The target is a thioredoxin-like protein from the green algal family Scenedesmaceae, and the sequence shown may be just one domain of it. The binder is a 64-residue minibinder.

Target sequence: MLSSANQIAKTRQHAYTTTATRPCMRPLTSSRSLPRNHRNNAAHATAANIRQVNAEELEAAIAARDKPIVVDFFATWCGPCLLLAQELEKVAGELGEGIDVLKLDVDQNADLSTRLQIQGLPTMIFIGMDNNKPALRTEGLLPAETIKNIIKNEL

Starting binder: QNFHYKYILYPPELNIDDDDDPYYARAEVEDDGDDIEMRYYFRKGVSKKEKKEAKKMFKRIYKQ

In silico complex, binder last:
Amino acid sequence: MLSSANQIAKTRQHAYTTTATRPCMRPLTSSRSLPRNHRNNAAHATAANIRQVNAEELEAAIAARDKPIVVDFFATWCGPCLLLAQELEKVAGELGEGIDVLKLDVDQNADLSTRLQIQGLPTMIFIGMDNNKPALRTEGLLPAETIKNIIKNEL
Amino acid sequence: QNFHYKYILYPPELNIDDDDDPYYARAEVEDDGDDIEMRYYFRKGVSKKEKKEAKKMFKRIYKQ
Repeated sequence: MLSSANQIAKTRQHAYTTTATRPCMRPLTSSRSLPRNHRNNAAHATAANIRQVNAEELEAAIAARDKPIVVDFFATWCGPCLLLAQELEKVAGELGEGIDVLKLDVDQNADLSTRLQIQGLPTMIFIGMDNNKPALRTEGLLPAETIKNIIKNEL
Repeated sequence: QNFHYKYILYPPELNIDDDDDPYYARAEVEDDGDDIEMRYYFRKGVSKKEKKEAKKMFKRIYKQ
């Protein structure tokens, strides 16, 4: 098997797209407002700056962001993911409007999760406002204090 | 309890020509309660300065 199979996969989009399927660069225009939603008034269940998104909503939110974003890739059967969600509620409550927390279910968004090479759960991606800095990605459970320090000091 | 942390610098990069590691830099942390081991991996072309800065960041994150 040639390593060119991987090179061909990367350039294959060039040959394949002559049939007019656009790559999915959805958030190109739009003014489509961010997915809003849902709101849940259950006490402490979900902070107001945490929401679940799909792949298109995630891309749009990143493109339109005006504050740092933390993306939480999870699955409903993943026990440590439940523990991380609790830590993220602490972080979102303490940092408030200074961040958005977006949650994405990898089983419902398998194409994006494969494209991002999500290998273990939970995975977080931290996106700051400086487009010249790489996004930070972590895998595994982190305490809220560590998550806050990443947002404050490393983005 | 075993903690297995990975801290990865991941550029929002869509087209990497090399068949190399898709991550700019990453660290694997294995903490089995007795010993802590950190291993660093870098994409080809990452400069010595960038590697040093990434290692400092990984160490700050873990120690916090």

The site centres on a target strand running from Ala135 to Glu139, which pairs with the binder's first strand. Beside it, a target helix carrying Ile150 and Glu154 meets the binder's helix. All structures and outcomes here come from computation, not measurement.

If we introduce Tyr10Val and Asn15Asp into the starting binder, does predicted binding go down?

Result: No, it holds steady. Val10 keeps the backbone hydrogen bond to the target's Ala135 but gives up tyrosine's packing on Arg137, while Asp15 only grazes the target's Asn6. The ring seems dispensable in this setting. The starting design remains the current lead.

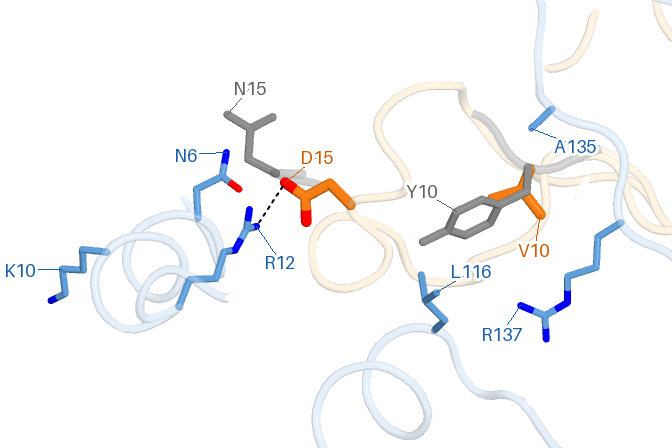
Tyr10Val and Asn15Asp with target Asn6, Ala135 and Arg137, showing old side chains in gray, new ones in orange and target residues in blue. Only one of the repeated predictions is pictured each time, with dashes for its possible hydrogen bonds; the text goes by what most predictions agree on, which may be fewer bonds.

Are Asp17Leu and Asp19Thr likely to hurt the interaction?

Result: No, they should help. Neither loop aspartate had a steady contact. In a new pose, Leu17 nestles against the target's Leu58, Glu59, Ile62 and Leu112, and its backbone hydrogen-bonds to Arg115, which Thr19 just brushes. Covering this largely greasy patch probably drives the gain, though the edits come as a pair. Both enter the current lead.

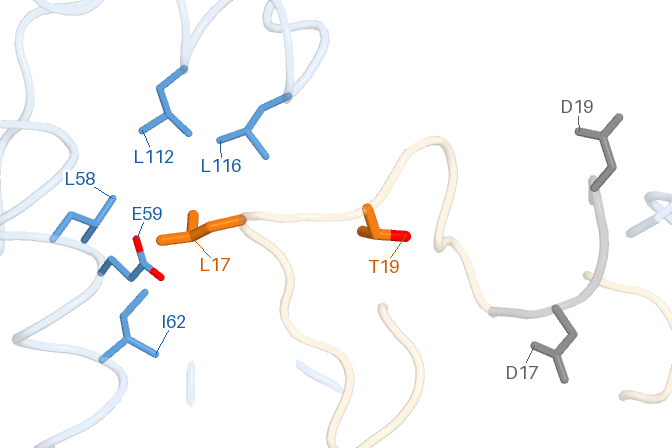
Asp17Leu and Asp19Thr with target Leu58, Glu59, Ile62 and Leu112, the old binder overlaid on the new pose.

For predicted binding, is Ile8Pro an improvement or a regression?

Result: A large regression. Ile8, in the first strand, packs against the target's Arg137 and hydrogen-bonds to it backbone to backbone. With proline, no reliable pose emerges. Proline lacks an amide hydrogen and fits strands poorly, so it probably disrupts the pairing. The edit is dropped.

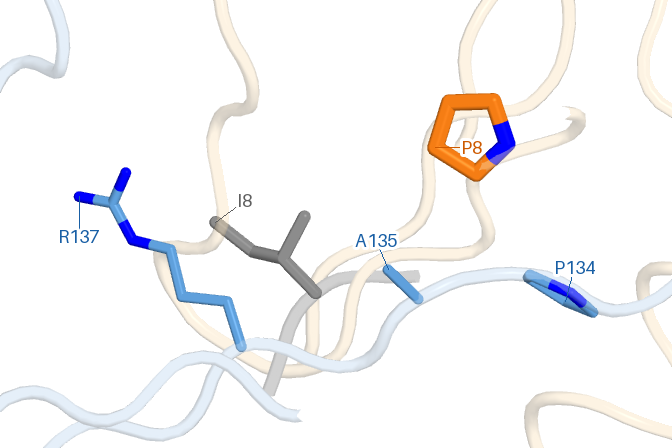
Ile8Pro with target Pro134, Ala135 and Arg137, the variant overlaid on the earlier pose.

Would the binder be expected to bind better or worse after Ile8Glu?

Result: Better. Glu8 preserves the backbone bond and trades isoleucine's packing for a salt bridge with the target's Arg137. A negative charge plausibly suits that positive neighbour better than a hydrocarbon does. The pose adjusts, and Glu8 joins the current lead.

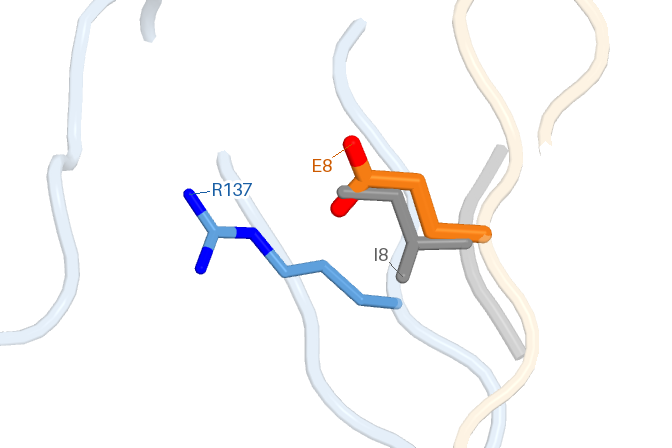
Ile8Glu beside target Arg137.

If we make Leu17Asn, do we lose predicted affinity?

Result: Yes, it falls sharply. Asn17 hydrogen-bonds to the target's Glu59 but loses leucine's packing and the backbone bond to Arg115. The binder's Ile16 leaves target Ile125 for the vacated patch, evidently without making up the loss. With both aspartate and asparagine faring worse, position 17 appears to need a hydrophobic side chain. Leucine stays.

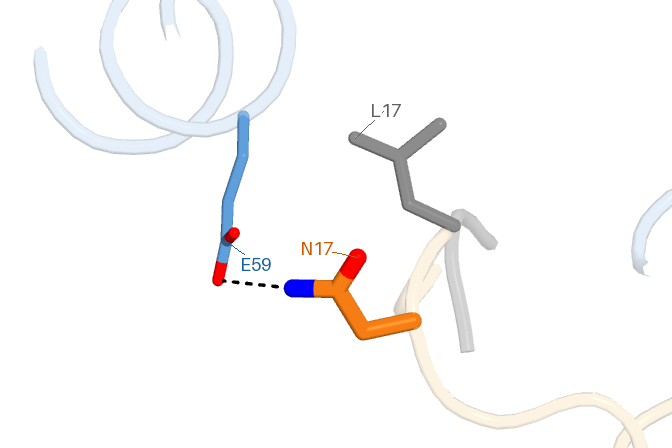
Leu17Asn with target Glu59, the old binder overlaid on the new pose.

With Tyr7Phe and Lys63Phe, would you predict a stronger or weaker binder?

Result: Much stronger. Tyr7 rested on the target's Thr138, and Phe7 reaches Leu142 as well, a nonpolar neighbour that may favor a ring without a hydroxyl. In the binder's helix, Phe63 lies against target Gln13, where lysine had no lasting contact. The pose also shifts, and the credit cannot be divided. Both edits join the current lead.

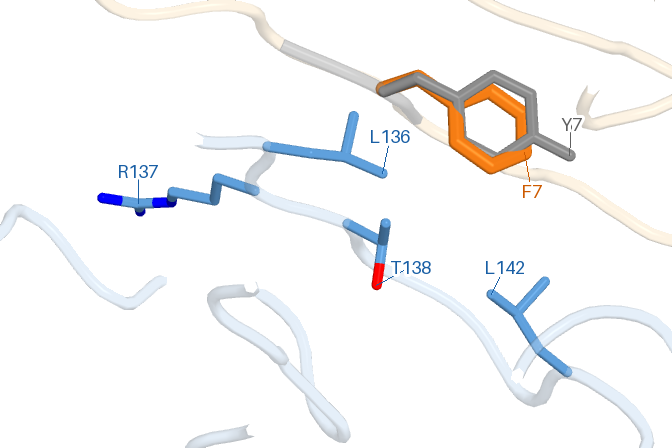
Tyr7Phe with target Thr138 and Leu142, the old binder overlaid on the new pose.

If we introduce Tyr5Ala, does predicted binding go down?

Result: Yes, it drops. The first-strand tyrosine covers the target's Met25, Gly140 and Leu142, whereas alanine scarcely reaches Glu139. The binder's Lys6 also loses its salt bridge to that glutamate. A methyl group is probably too small for this surface, and Tyr5 stays.

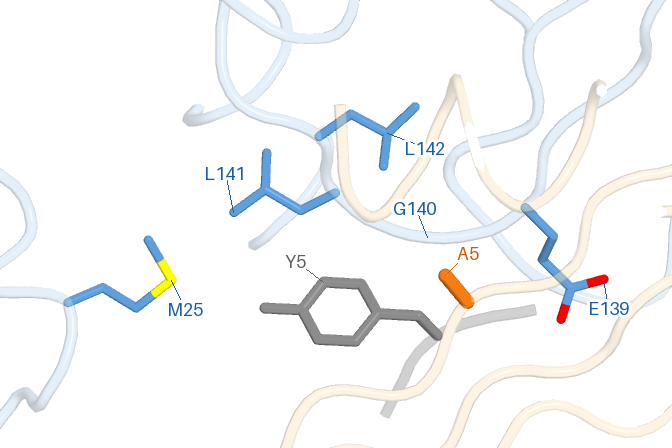
Tyr5Ala with target Met25, Glu139, Gly140 and Leu142.

Are Ile16Thr and Phe63Ala likely to hurt the interaction?

Result: Yes, the predicted damage is large. The binder's loop loses Ile16's packing on target Ile125, and its helix loses Phe63's on target Gln13. Neither smaller replacement finds a steady partner. Lost nonpolar contact is the likely cause, though either edit could dominate. Neither is kept.

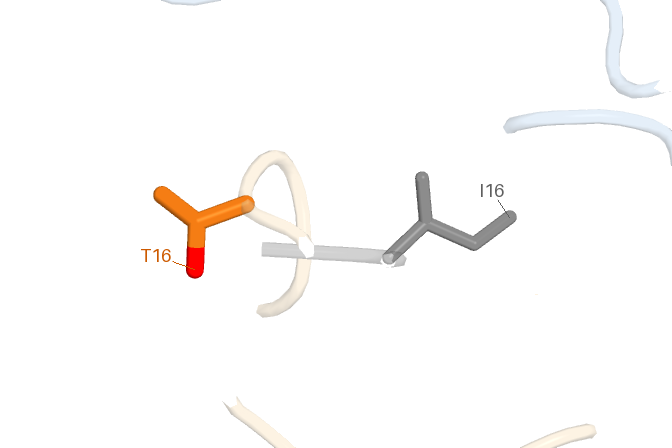
Ile16Thr, with the old binder overlaid on the new pose and no target residue near enough to draw.

For predicted binding, is Tyr5Phe with Val29Ile an improvement or a regression?

Result: Neither; it performs on par. Phe5 covers the same target residues as tyrosine, Met25, Gly140 and Leu142, suggesting that the ring matters more than the hydroxyl. Position 29, in the second strand, stays clear of the target either way. The current lead stands.

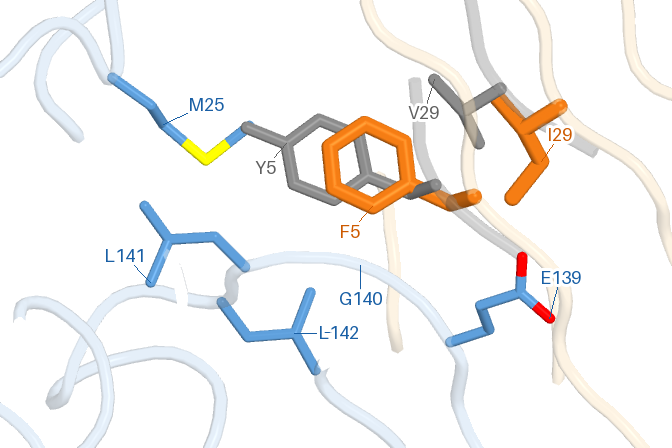
Tyr5Phe and Val29Ile with target Met25, Gly140 and Leu142.

Would the binder be expected to bind better or worse after Thr19Pro and Ile36Val?

Result: Neither, it should be similar. Pro19 skims the target's Arg115 as threonine did, and this loop position seems to tolerate proline. In the third strand, Ile36 only grazed target Gln13, while Val36 forms a backbone bond with Thr11, to no evident benefit. Neither edit is carried forward.

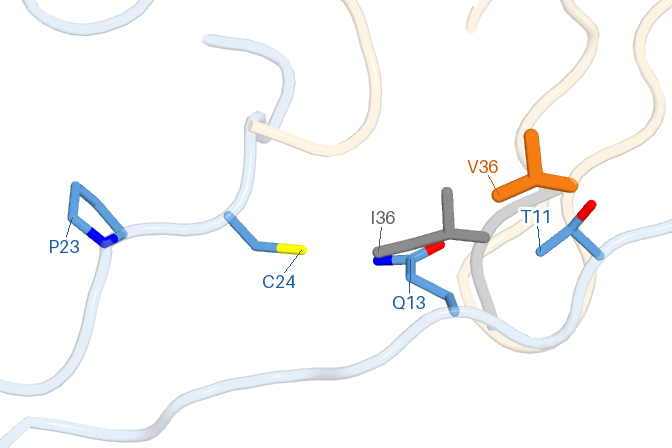
Ile36Val with target Thr11 and Gln13.

If we make Lys51Leu and Arg60Ala, do we lose predicted affinity?

Result: Yes, a great deal. Both sit in the binder's helix. Arg60 forms a salt bridge with the target's Glu154, which alanine cannot do. That loss is the natural suspect, since position 51 has no steady contact before or after, but Leu51 could affect the helix itself. Both edits are dropped.

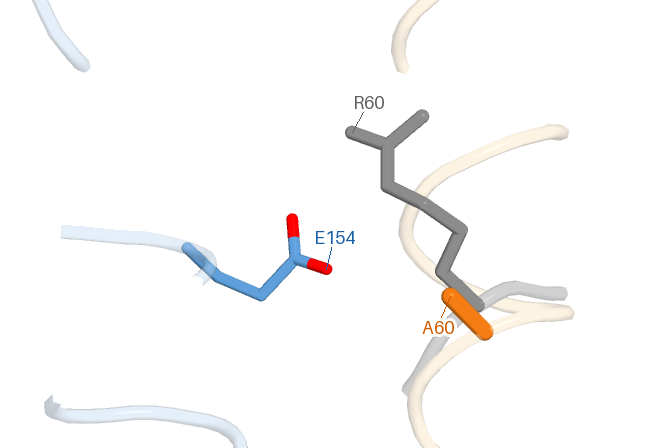
Arg60Ala beside target Glu154.

With Met38Ser and Tyr41Asn, would you predict a stronger or weaker binder?

Result: Much weaker. In the third strand, Tyr41 packs against the target's Asn6 and Ile8, and Met38 lightly touches its Ala9 and Thr11. The small polar replacements hold none of these contacts. They may also destabilize the binder's sheet, and their effects cannot be separated. The current lead is unchanged.

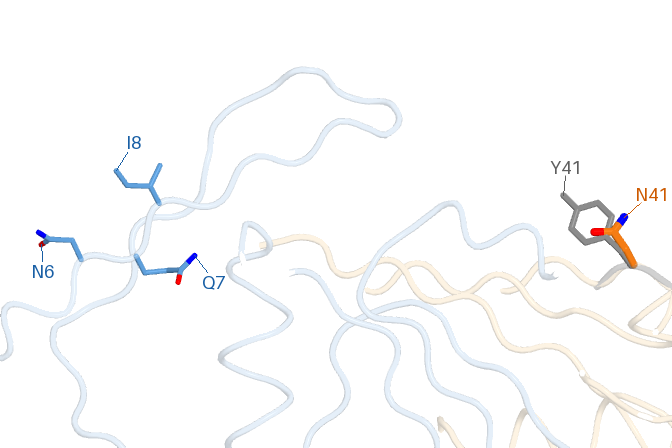
Tyr41Asn with target Asn6, Gln7 and Ile8.

If we introduce Lys6Arg, does predicted binding go down?

Result: No, it holds steady. Arg6 loses some packing but keeps both the backbone bond and the salt bridge to the target's Glu139. Either positive side chain seems to serve, and lysine stays.

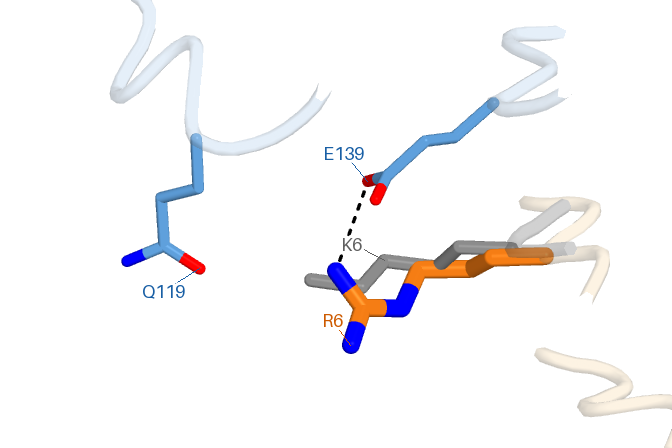
Lys6Arg with target Gln119 and Glu139.

Is Tyr5Phe on its own likely to hurt the interaction?

Result: No, it probably stays the same. Phe5 still lies on the target's Gly140 and Leu142, though here it misses Met25. The hydroxyl again looks optional, and the current lead keeps tyrosine.

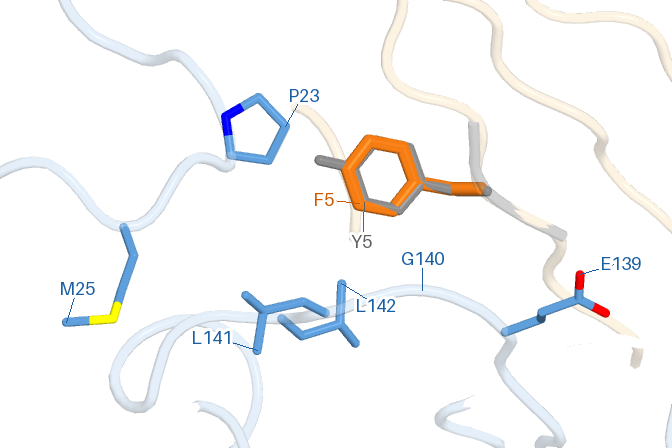
Tyr5Phe with target Met25, Gly140 and Leu142.

For predicted binding, is Ile36Val alone an improvement or a regression?

Result: Neither; it is comparable. Isoleucine's faint contact with the target's Gln13 gives way to a backbone bond, this time with Ala15 rather than Thr11. The changing partner suggests a loosely defined part of the interface. Ile36 stays.

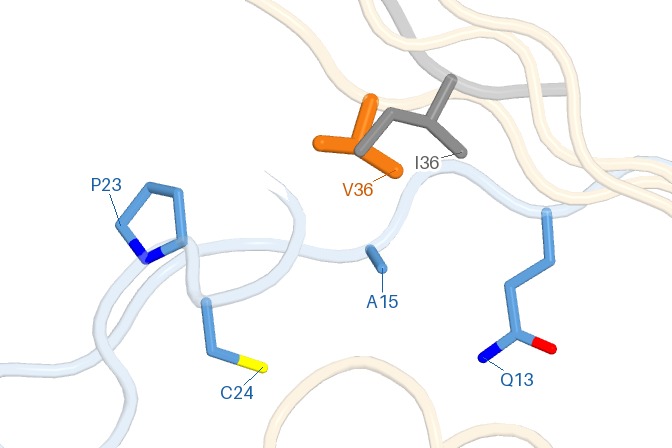
Ile36Val with target Gln13 and Ala15.

Would the binder be expected to bind better or worse after Phe3Arg?

Result: Neither, it should be similar. Phe3, early in the first strand, has no steady target contact, and arginine merely brushes the target's Met25. So peripheral a position probably contributes little, and the edit is not kept.

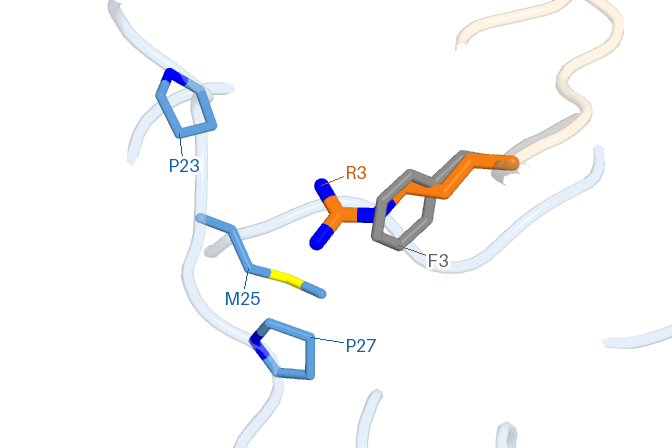
Phe3Arg with target Pro23, Met25 and Pro27, the old binder overlaid on the new pose.

The best design overall carries Tyr7Phe, Ile8Glu, Asp17Leu, Asp19Thr and Lys63Phe. It is predicted to bind far better than the start, with a confidently modelled interface.

Final binder: QNFHYKFELYPPELNILDTDDPYYARAEVEDDGDDIEMRYYFRKGVSKKEKKEAKKMFKRIYFQ

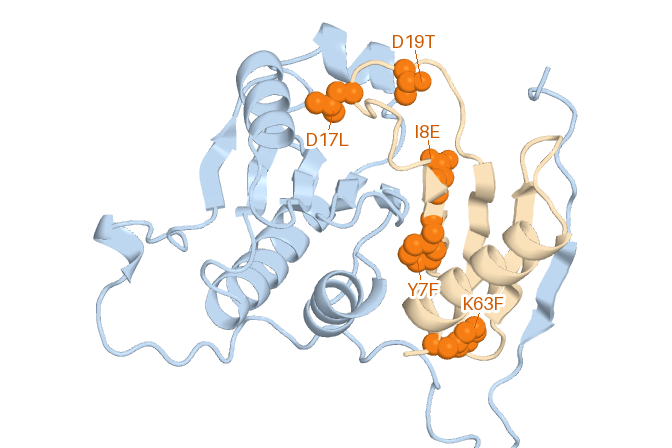
The whole final complex, with the target pale blue, the binder pale orange and side chains that differ from the start as orange spheres.

The predictions favor a binder whose first strand pairs with the target's Ala135 to Glu139 and complements its charges: lysine or arginine at binder position 6 for target Glu139, and glutamate at 8 for target Arg137. They also favor an aromatic ring at binder position 5, over target Gly140 and Leu142, and leucine at 17, against target Leu58 and Ile62.

Paired edits give less certain support to the binder's Phe7, Ile16, Met38, Tyr41 and Phe63 for packing, and to its Arg60 opposite target Glu154. Binder positions 3, 19, 29 and 36 tolerate the swaps tried. The changes to avoid, by these predictions, are proline in the paired strand, a polar side chain at 17, and shrinking the large side chains that cover the target's nonpolar patches.